The target was a bacterial DUF4325 domain-containing protein.

Target sequence: MDEVKKSVYQIVGNPVCVEADDGMKVYAVLKEFLDHNQTVSLSFLNVEMLTSAFLNTAIGLLYKDYPEEIIKRYVKLEDMQPTDAELLKRVVNTAKLYYKDPERMKKSVKAILGEE

Starting antibody Fv, numbered sequentially along each chain: VH: DVQLQESGPSLVKPSQTLSLTCSVTGDSVSSTVRSWIRKFPGNRLEYMGYVSSVGDTYYNPSLKSRISITRDTSKNQYYLDLNSVTTEDTATYYCANKNLDYWGQGTLVTVSA VL: DIVLTQSPATLSVTPGNSVSLSCRASQSINEDLHWYQQKSHESPRLLIKYADTLESGIPSRFSGSGSGTDFTLSINSVETEDFGMYFCQQNYNRLFTFGGGTKLEIK

In silico complex, binder last:
Amino acid sequence: MDEVKKSVYQIVGNPVCVEADDGMKVYAVLKEFLDHNQTVSLSFLNVEMLTSAFLNTAIGLLYKDYPEEIIKRYVKLEDMQPTDAELLKRVVNTAKLYYKDPERMKKSVKAILGEE
Amino acid sequence: DVQLQESGPSLVKPSQTLSLTCSVTGDSVSSTVRSWIRKFPGNRLEYMGYVSSVGDTYYNPSLKSRISITRDTSKNQYYLDLNSVTTEDTATYYCANKNLDYWGQGTLVTVSA
Amino acid sequence: DIVLTQSPATLSVTPGNSVSLSCRASQSINEDLHWYQQKSHESPRLLIKYADTLESGIPSRFSGSGSGTDFTLSINSVETEDFGMYFCQQNYNRLFTFGGGTKLEIK
């Protein structure tokens, strides 16, 4: 089966990919491929700006719903600038920790806010 | 060597429009997101908004009805217009790159009768 | 809006001593917290990006730590040129926000 290429710019409709709601659009596209065991190549060509708010939902949320090995098998990321790739690594690492151990993350937030 | 330089009036009367220019050298104005930030007396910093490489804009909700950010690629400049100013708009205004890693020198604008 | 709360507001230190500055976010912002220095009549200068990564050209006496909501800027052996304002800033979302600042002054 041929690899399907999807453009973040075309899915979002904007080179500035900074909203969680726009991240959900990307997540929905990726979910369709993952649910059908189909490979997808997601291109970041023409993406000018990213935030963690966008990436947490676009990519990070996958780690809630799928095993890491499934995500890596079927979702290929292309055309990322080096600084954007570093940001995504941070987002993915945070998502893995958060969805693996949500109680530790909740405890850290409560301790900082003084809600023990 | 990218350089950002703010210019415009240092004194604006209440109810007028504050208009500032950021001149970009060493890079194209349309190569990245271009931002405006201001610093009030008392050291409070406020992100005002940006214009993207394709001309899309984002504005801080606190300013949305009063702010306009535009650009002119032929002059390699981008602009801030802030309408209906009051004395509360007295601040030093900065232009900056998308990651706020490089800032212009800033220009103080005083709003006074 | 993501609120960044810096403490203390003012920190008096004798040159040669070490200090820590705090920034706390109203929600988790991953590591998307950046530290700036601003001296009188100068533009803000980026010191630390993404909580702990030293910007090129910044002295190694500056360091940062933290993730989620609690972040710290440390200055080991403060020098006289370090006095001024320090701001934290988040870019977790597109509405960037800044802390209220910490003034570092000579004791």
């Amino acid at each position: 089966m041929d690899e399907v290429k999807k453009s973040v710019y075309q899915i979002v409709g904007n080179p500035v990919c900074v909203e969680a709601d726009d991240g959900m659009k990307v997540y929905a596209v990726l979910k369709e491929f993952l649910d059908h065991n189909q490979t997808v190549s997601l291109s970041f060509l023409n993406v000018e700006m990213l935030t963690s708010a966008f990436l947490n939902t676009a990519i990070g949320l996958l780690y809630k719903d799928y095993p890491e090995e499934i995500i890596k098998r079927y979702v290929k990321l292309e055309d990322m600038q080096p600084t954007d790739a570093e940001l995504l690594k941070r987002v993915v690492n945070t998502a893995k920790l958060y969805y693996k151990d949500p109680e530790r993350m909740k405890k850290s937030v409560k301790a900082i806010l003084g809600e023990e | 060597d990218v350089q950002l330089q703010e210019s415009g009036p240092s004194l604006v009367k209440p109810s007028q429009t504050l208009s500032l220019t950021c001149s970009v050298t060493g890079d194209s104005v349309s190569s990245t997101v271009r931002s405006w930030i201001r610093k009030f007396p008392g050291n409070r910093l406020e992100y005002m908004g940006y214009v993207s490489s394709v001309g899309d804009t984002y504005y801080n909700p606190s300013l949305k009805s009063r702010i306009s950010i535009t650009r002119d690629t032929s002059k390699n400049q981008y602009y801030l217009d802030l309408n209906s100013v009051t004395t509360e708009d007295t601040a030093t205004y900065y232009c900056a790159n998308k990651n706020l890693d490089y800032w212009g020198q800033g220009t103080l604008v005083t709003v006074s009768a | 809006d993501i609120v960044l709360t810096q403490s203390p507001a003012t920190l008096s230190v004798t040159p040669g001593n070490s200090v820590s500055l705090s920034c706390r976010a109203s929600q988790s912002i991953n590591e998307d917290l950046h530290w700036y220095q601003q001296k009188s009549h100068e533009s803000p200068r980026l010191l630390i990006k993404y909580a702990d990564t030293l910007e090129s050209g910044i002295p190694s006496r500056f360091s940062g730590s933290g993730s989620g909501t609690d972040f710290t800027l440390s200055i080991n052996s403060v020098e006289t040129e370090d006095f001024g304002m320090y701001f934290c800033q988040q870019n977790y979302n597109r509405l960037f926000t800044f802390g209220g600042g910490t003034k570092l002054e000579i004791k």

All structures and effects described here were predicted by computation and judged at the binding interface, not measured.

The first step put threonine in place of VH Ser52 and lysine in place of VL Asn30. Against the starting design, the initial reference, predicted binding was far worse. VH Thr52 packed on target Pro15, but VL Lys30 lost the asparagine's hydrogen bond to target Asn56. The pose shifted too, costing VL Tyr92 its backbone bond with target Ser52.

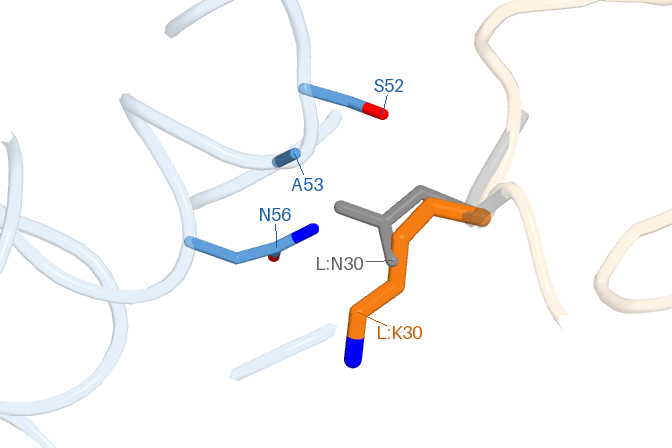
Lysine in place of VL Asn30 near target Ser52, Ala53 and Asn56, with the old binder laid onto the new pose (old side chain gray, new orange, target blue). Dashes in these pictures mark polar contacts in a single prediction; the description keeps to bonds found in a majority of the models.

With tyrosine in place of VH Val33 and phenylalanine in place of VH Val54, the predicted verdict was an impaired binder. The rings still met target Met49 and Pro15, respectively, but VH residue 33 stopped packing on target Glu48, and VH Tyr50 left target Val16. The added bulk may have displaced neighboring contacts.

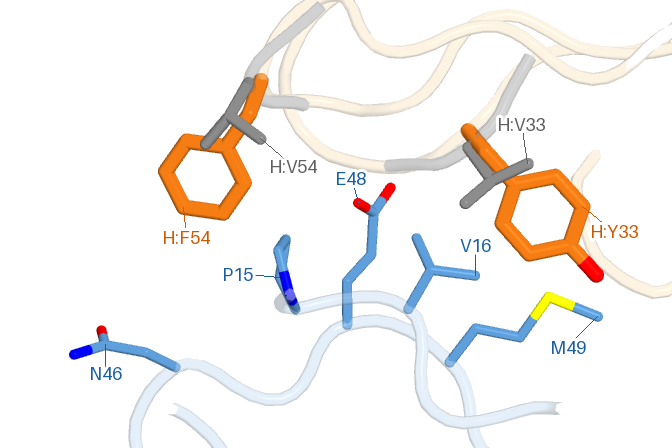
Tyrosine at VH 33 and phenylalanine at VH 54, with target Pro15, Val16, Glu48 and Met49.

Given proline in place of VH Val33 and leucine in place of VL Arg94, predicted binding dropped sharply. Proline has no amide hydrogen to donate, and the backbone bond to target Glu48 disappeared. Leucine kept contact with target Val18 but could not replace arginine's salt bridge to target Glu19.

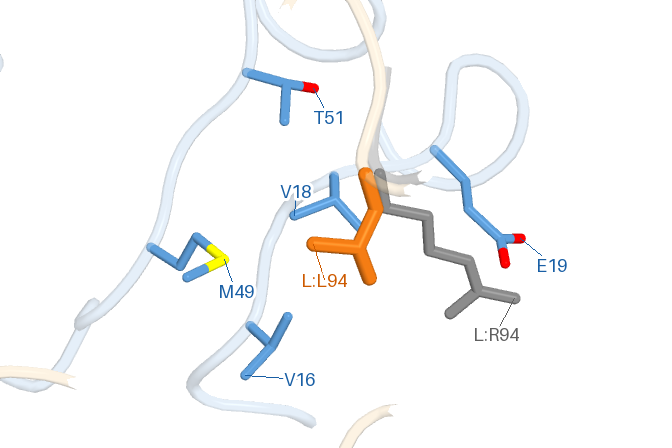
Leucine in place of VL Arg94, with target Val18 and Glu19.

When lysine in place of VH Ser52 and glutamate in place of VL Asp32 were introduced, the modelled complex was much weaker. The serine had only grazed the target, while the aspartate had hydrogen-bonded to target Ser52. No reliable pose emerged, so the effect of these longer side chains could not be traced.

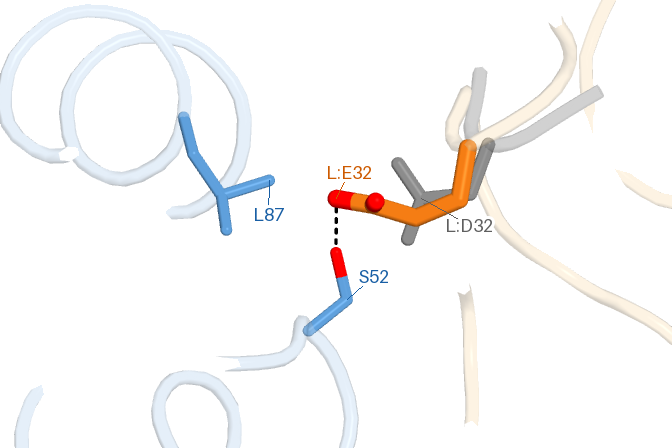
Glutamate in place of VL Asp32, with target Ser52 and Leu87.

Glutamate in place of VH Ser52, with threonine in place of VL Phe96, was predicted to be far worse than the reference. The glutamate packed on target Val16 but brought a negative charge close to target Glu48, probably causing repulsion. The small threonine lost the ring's packing on target Met49. New salt bridges to target Arg90 did not compensate.

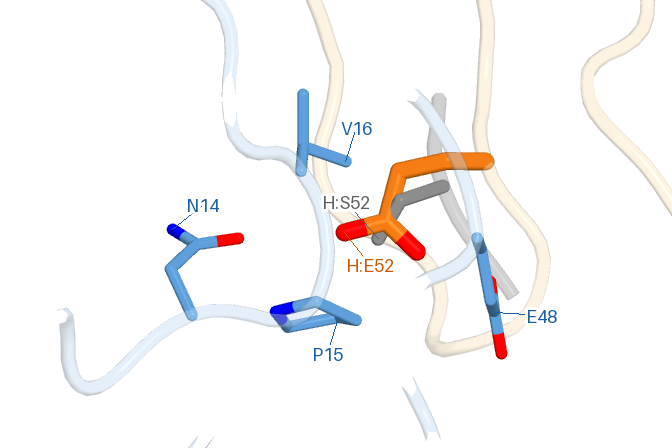
Glutamate in place of VH Ser52, with target Val16 and Glu48.

Isoleucine in place of VH Val54 and phenylalanine in place of VL Tyr92 gave an improved binder in the prediction, which became the reference. Isoleucine offered a little more hydrocarbon to target Pro15. Phenylalanine kept the packing and backbone bonds with target Ser52 and Ala53, while giving up the hydrogen bond to target Asn56. That bond was evidently dispensable, although the contacts did not explain the gain.

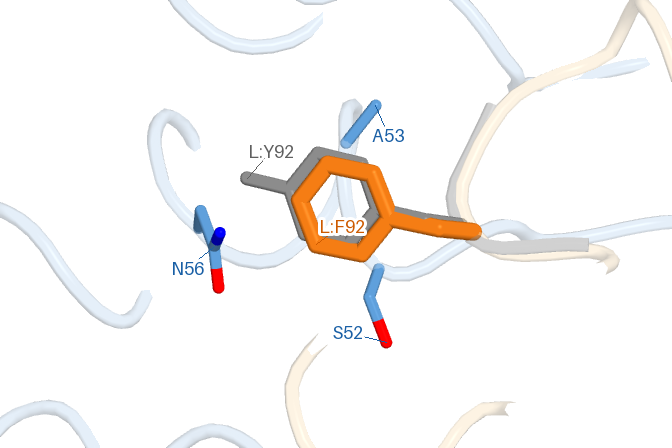
Phenylalanine in place of VL Tyr92, with target Ser52, Ala53 and Asn56.

With isoleucine in place of VH Val33 and arginine in place of VH Lys98, computed binding fell steeply. The isoleucine kept valine's packing and made a backbone bond to target Glu48. The arginine retained lysine's bond to that residue's backbone and added a salt bridge to target Asp84. These apparently favorable contacts left the loss unexplained.

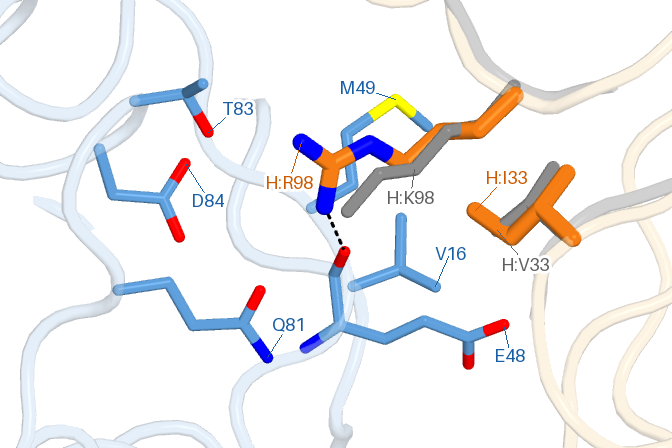
Isoleucine at VH 33 and arginine at VH 98, with target Glu48, Met49 and Asp84.

When tyrosine alone was put in place of VH Ser53, the predicted complex was much weaker. Serine had held target Glu48 through both backbone and side-chain hydrogen bonds, whereas tyrosine merely packed against it. This single edit suggested that the carboxylate needed a compact, well-placed donor in CDR-H2.

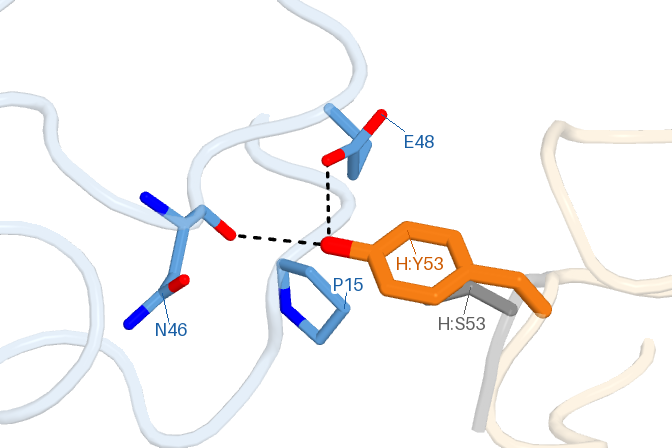
Tyrosine in place of VH Ser53, with target Pro15, Asn46 and Glu48.

Leucine in place of VH Val33 was predicted to be about equivalent to the reference and was not kept. Valine had packed on target Glu48 and Met49; leucine packed on target Val16 and Met49 and made a backbone bond to target Glu48. Meanwhile VH Tyr50 and VL Phe96 lost their packing on target Val16 and Met49, so contacts seemed simply to change hands.

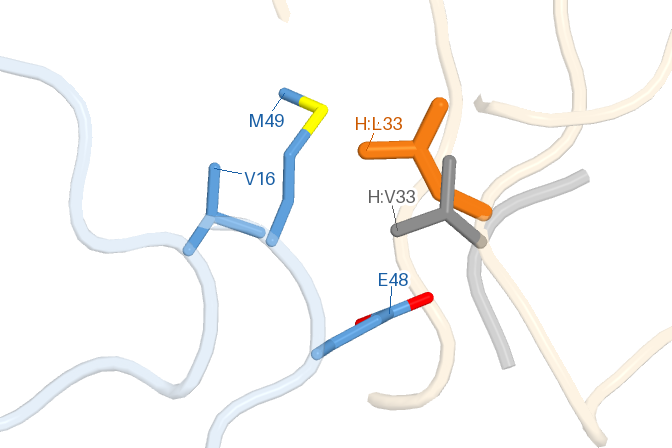
Leucine in place of VH Val33, with target Val16, Glu48 and Met49.

For proline in place of VH Tyr58 and tyrosine in place of VL Arg94, the computed verdict was an improved binder, and both edits were carried forward. Neither residue at VH 58 touched the target steadily. VL Tyr94 packed on target Val18 and gave up the salt bridge to target Glu19, while VL Glu31 and Thr53 gained polar contacts with target Arg90. An aromatic face plausibly suited the hydrophobic valine, but neither edit could be credited alone.

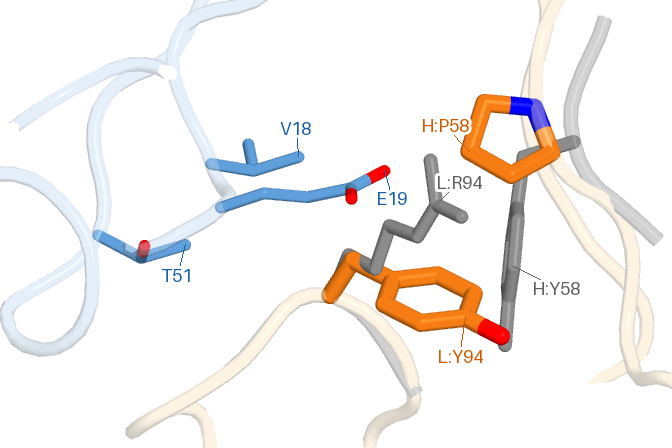
Tyrosine at VL 94 and proline at VH 58, with target Val18, Glu19 and Thr51.

Given isoleucine in place of VH Tyr50, predicted binding rose, and this design became the reference. Tyrosine had packed on target Val16 and Met49. Isoleucine kept only the valine contact, while VH Ile54 now reached target Tyr9. The smaller side chain may have let CDR-H2 settle more snugly, even though VL lost polar contacts with target Asn56 and Arg90.

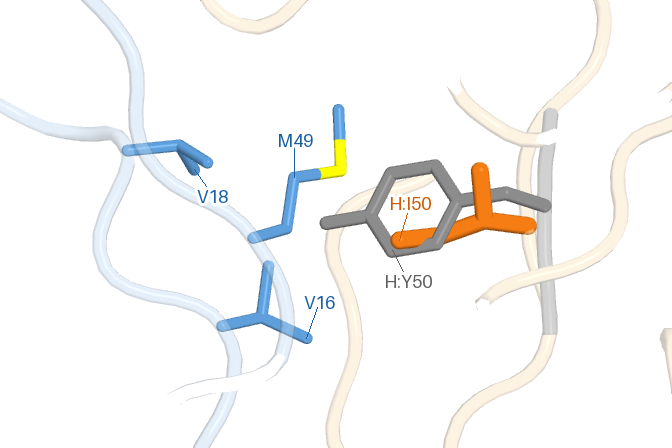
Isoleucine in place of VH Tyr50, with target Val16, Val18 and Met49.

When valine in place of VH Ser52 and tryptophan in place of VL Tyr94 were introduced, the modelled complex was weaker. Tryptophan met target Val18 as tyrosine had. Valine packed on target Val16, which serine had only brushed, but VH Ile50 lost that contact and VH Val33 left target Met49. Crowding was a possible cause.

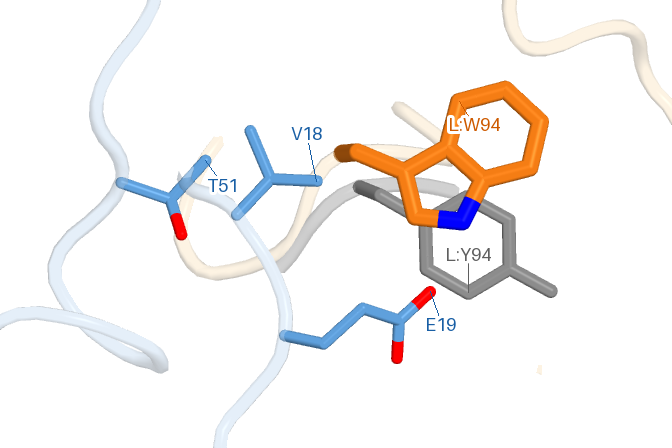
Tryptophan in place of VL Tyr94, with target Val18, Glu19 and Thr51.

Phenylalanine in place of VH Pro58, with aspartate in place of VL Asn91, was far worse than the reference in the prediction. The ring packed on target Val18 and Glu19, which proline had scarcely reached. Aspartate, like asparagine, only skimmed target Thr51. An unpartnered charge may have been costly, but the contacts gave no clear explanation.

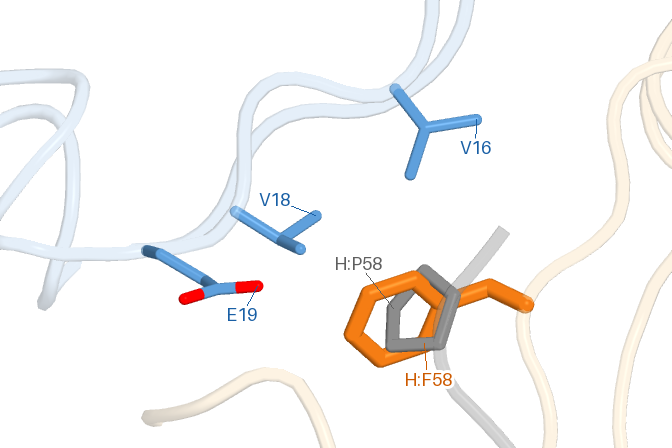
Phenylalanine in place of VH Pro58, with target Val16, Val18 and Glu19.

Threonine in place of VH Ser53 and glycine in place of VH Thr57 yielded a roughly equivalent predicted binder, so the reference stood. Threonine, another small hydroxyl residue, preserved both hydrogen bonds to target Glu48. VH position 57 remained marginal to target Val16.

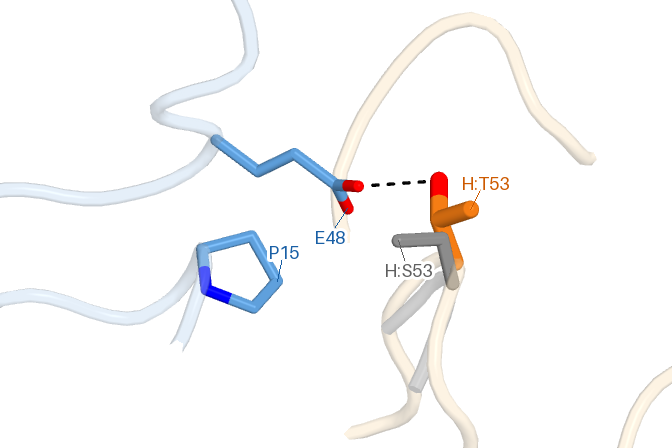
Threonine in place of VH Ser53, with target Pro15 and Glu48.

With aspartate in place of VH Ser53 and arginine in place of VH Lys98, computed binding dropped heavily. Aspartate made no steady contact, as might be expected of an acid facing target Glu48. Arginine again bridged to target Asp84 and bonded to the target Glu48 backbone, but lacked the packing that lysine now made on target Met49.

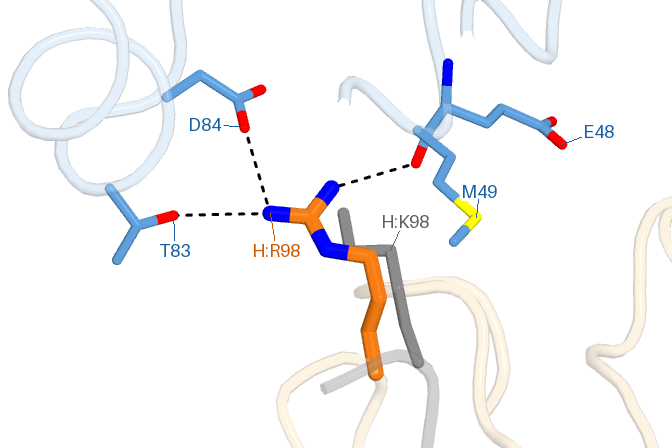
Arginine in place of VH Lys98, with target Glu48, Met49 and Asp84.

When tryptophan was put in place of VL Phe96, the predicted complex was essentially no different, and the edit was not kept. Both rings packed on target Met49, so the larger one apparently fitted without adding anything.

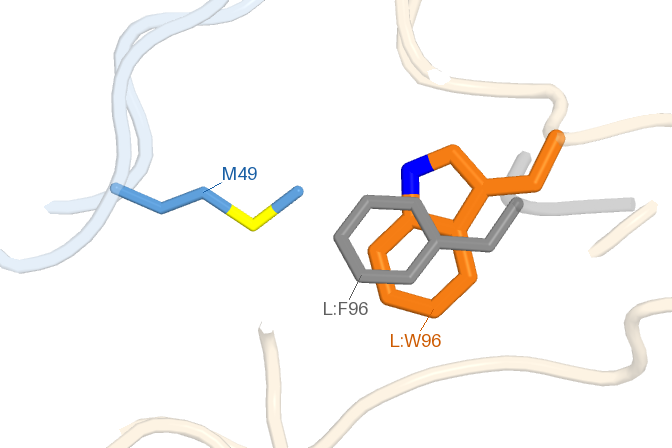
Tryptophan in place of VL Phe96, with target Met49.

The best design overall carried VH Ile50, Ile54 and Pro58 with VL Phe92 and Tyr94. It had a confidently modelled interface and was predicted to bind far better than the start.

Final sequence: VH: DVQLQESGPSLVKPSQTLSLTCSVTGDSVSSTVRSWIRKFPGNRLEYMGIVSSIGDTPYNPSLKSRISITRDTSKNQYYLDLNSVTTEDTATYYCANKNLDYWGQGTLVTVSA VL: DIVLTQSPATLSVTPGNSVSLSCRASQSINEDLHWYQQKSHESPRLLIKYADTLESGIPSRFSGSGSGTDFTLSINSVETEDFGMYFCQQNFNYLFTFGGGTKLEIK

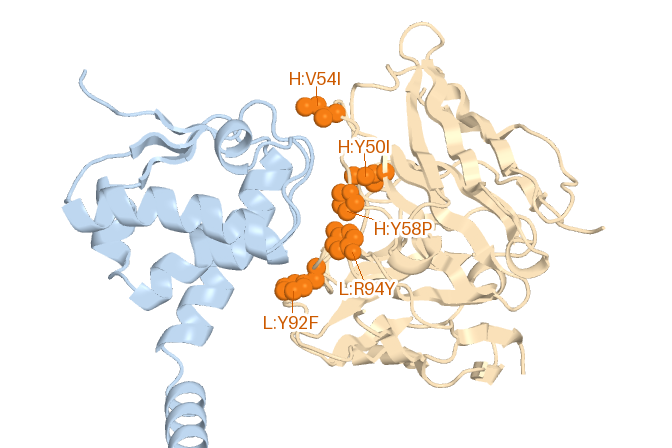
The final complex, with the target pale blue, the binder pale orange and side chains that differ from the start as orange spheres.

For this target, the predictions favored a small hydroxyl residue at VH 53 to hold target Glu48, with VH Lys98 bonding to that residue's backbone. They favored moderate aliphatic side chains at VH 33, 50 and 54 against target Met49, Val16 and Pro15. In CDR-L3, they favored aromatic rings at VL 92, 94 and 96 against target Ser52 and Ala53, Val18, and Met49, respectively. VL Asp32 bonding to target Ser52 and VL Tyr50 packing on target Leu87 and Arg90 supported the other flank.

The predictions argued most directly against a bulky ring at VH 53 and against keeping tyrosine at VH 50. Acids near target Glu48, any tested replacement of VH Ser52, proline or tyrosine at VH 33, and arginine at VH 98 also looked worth avoiding, though each appeared only alongside another edit. Added salt bridges did not reliably help, and well-fitted packing around the target Glu48 hydrogen bonds seemed to matter more.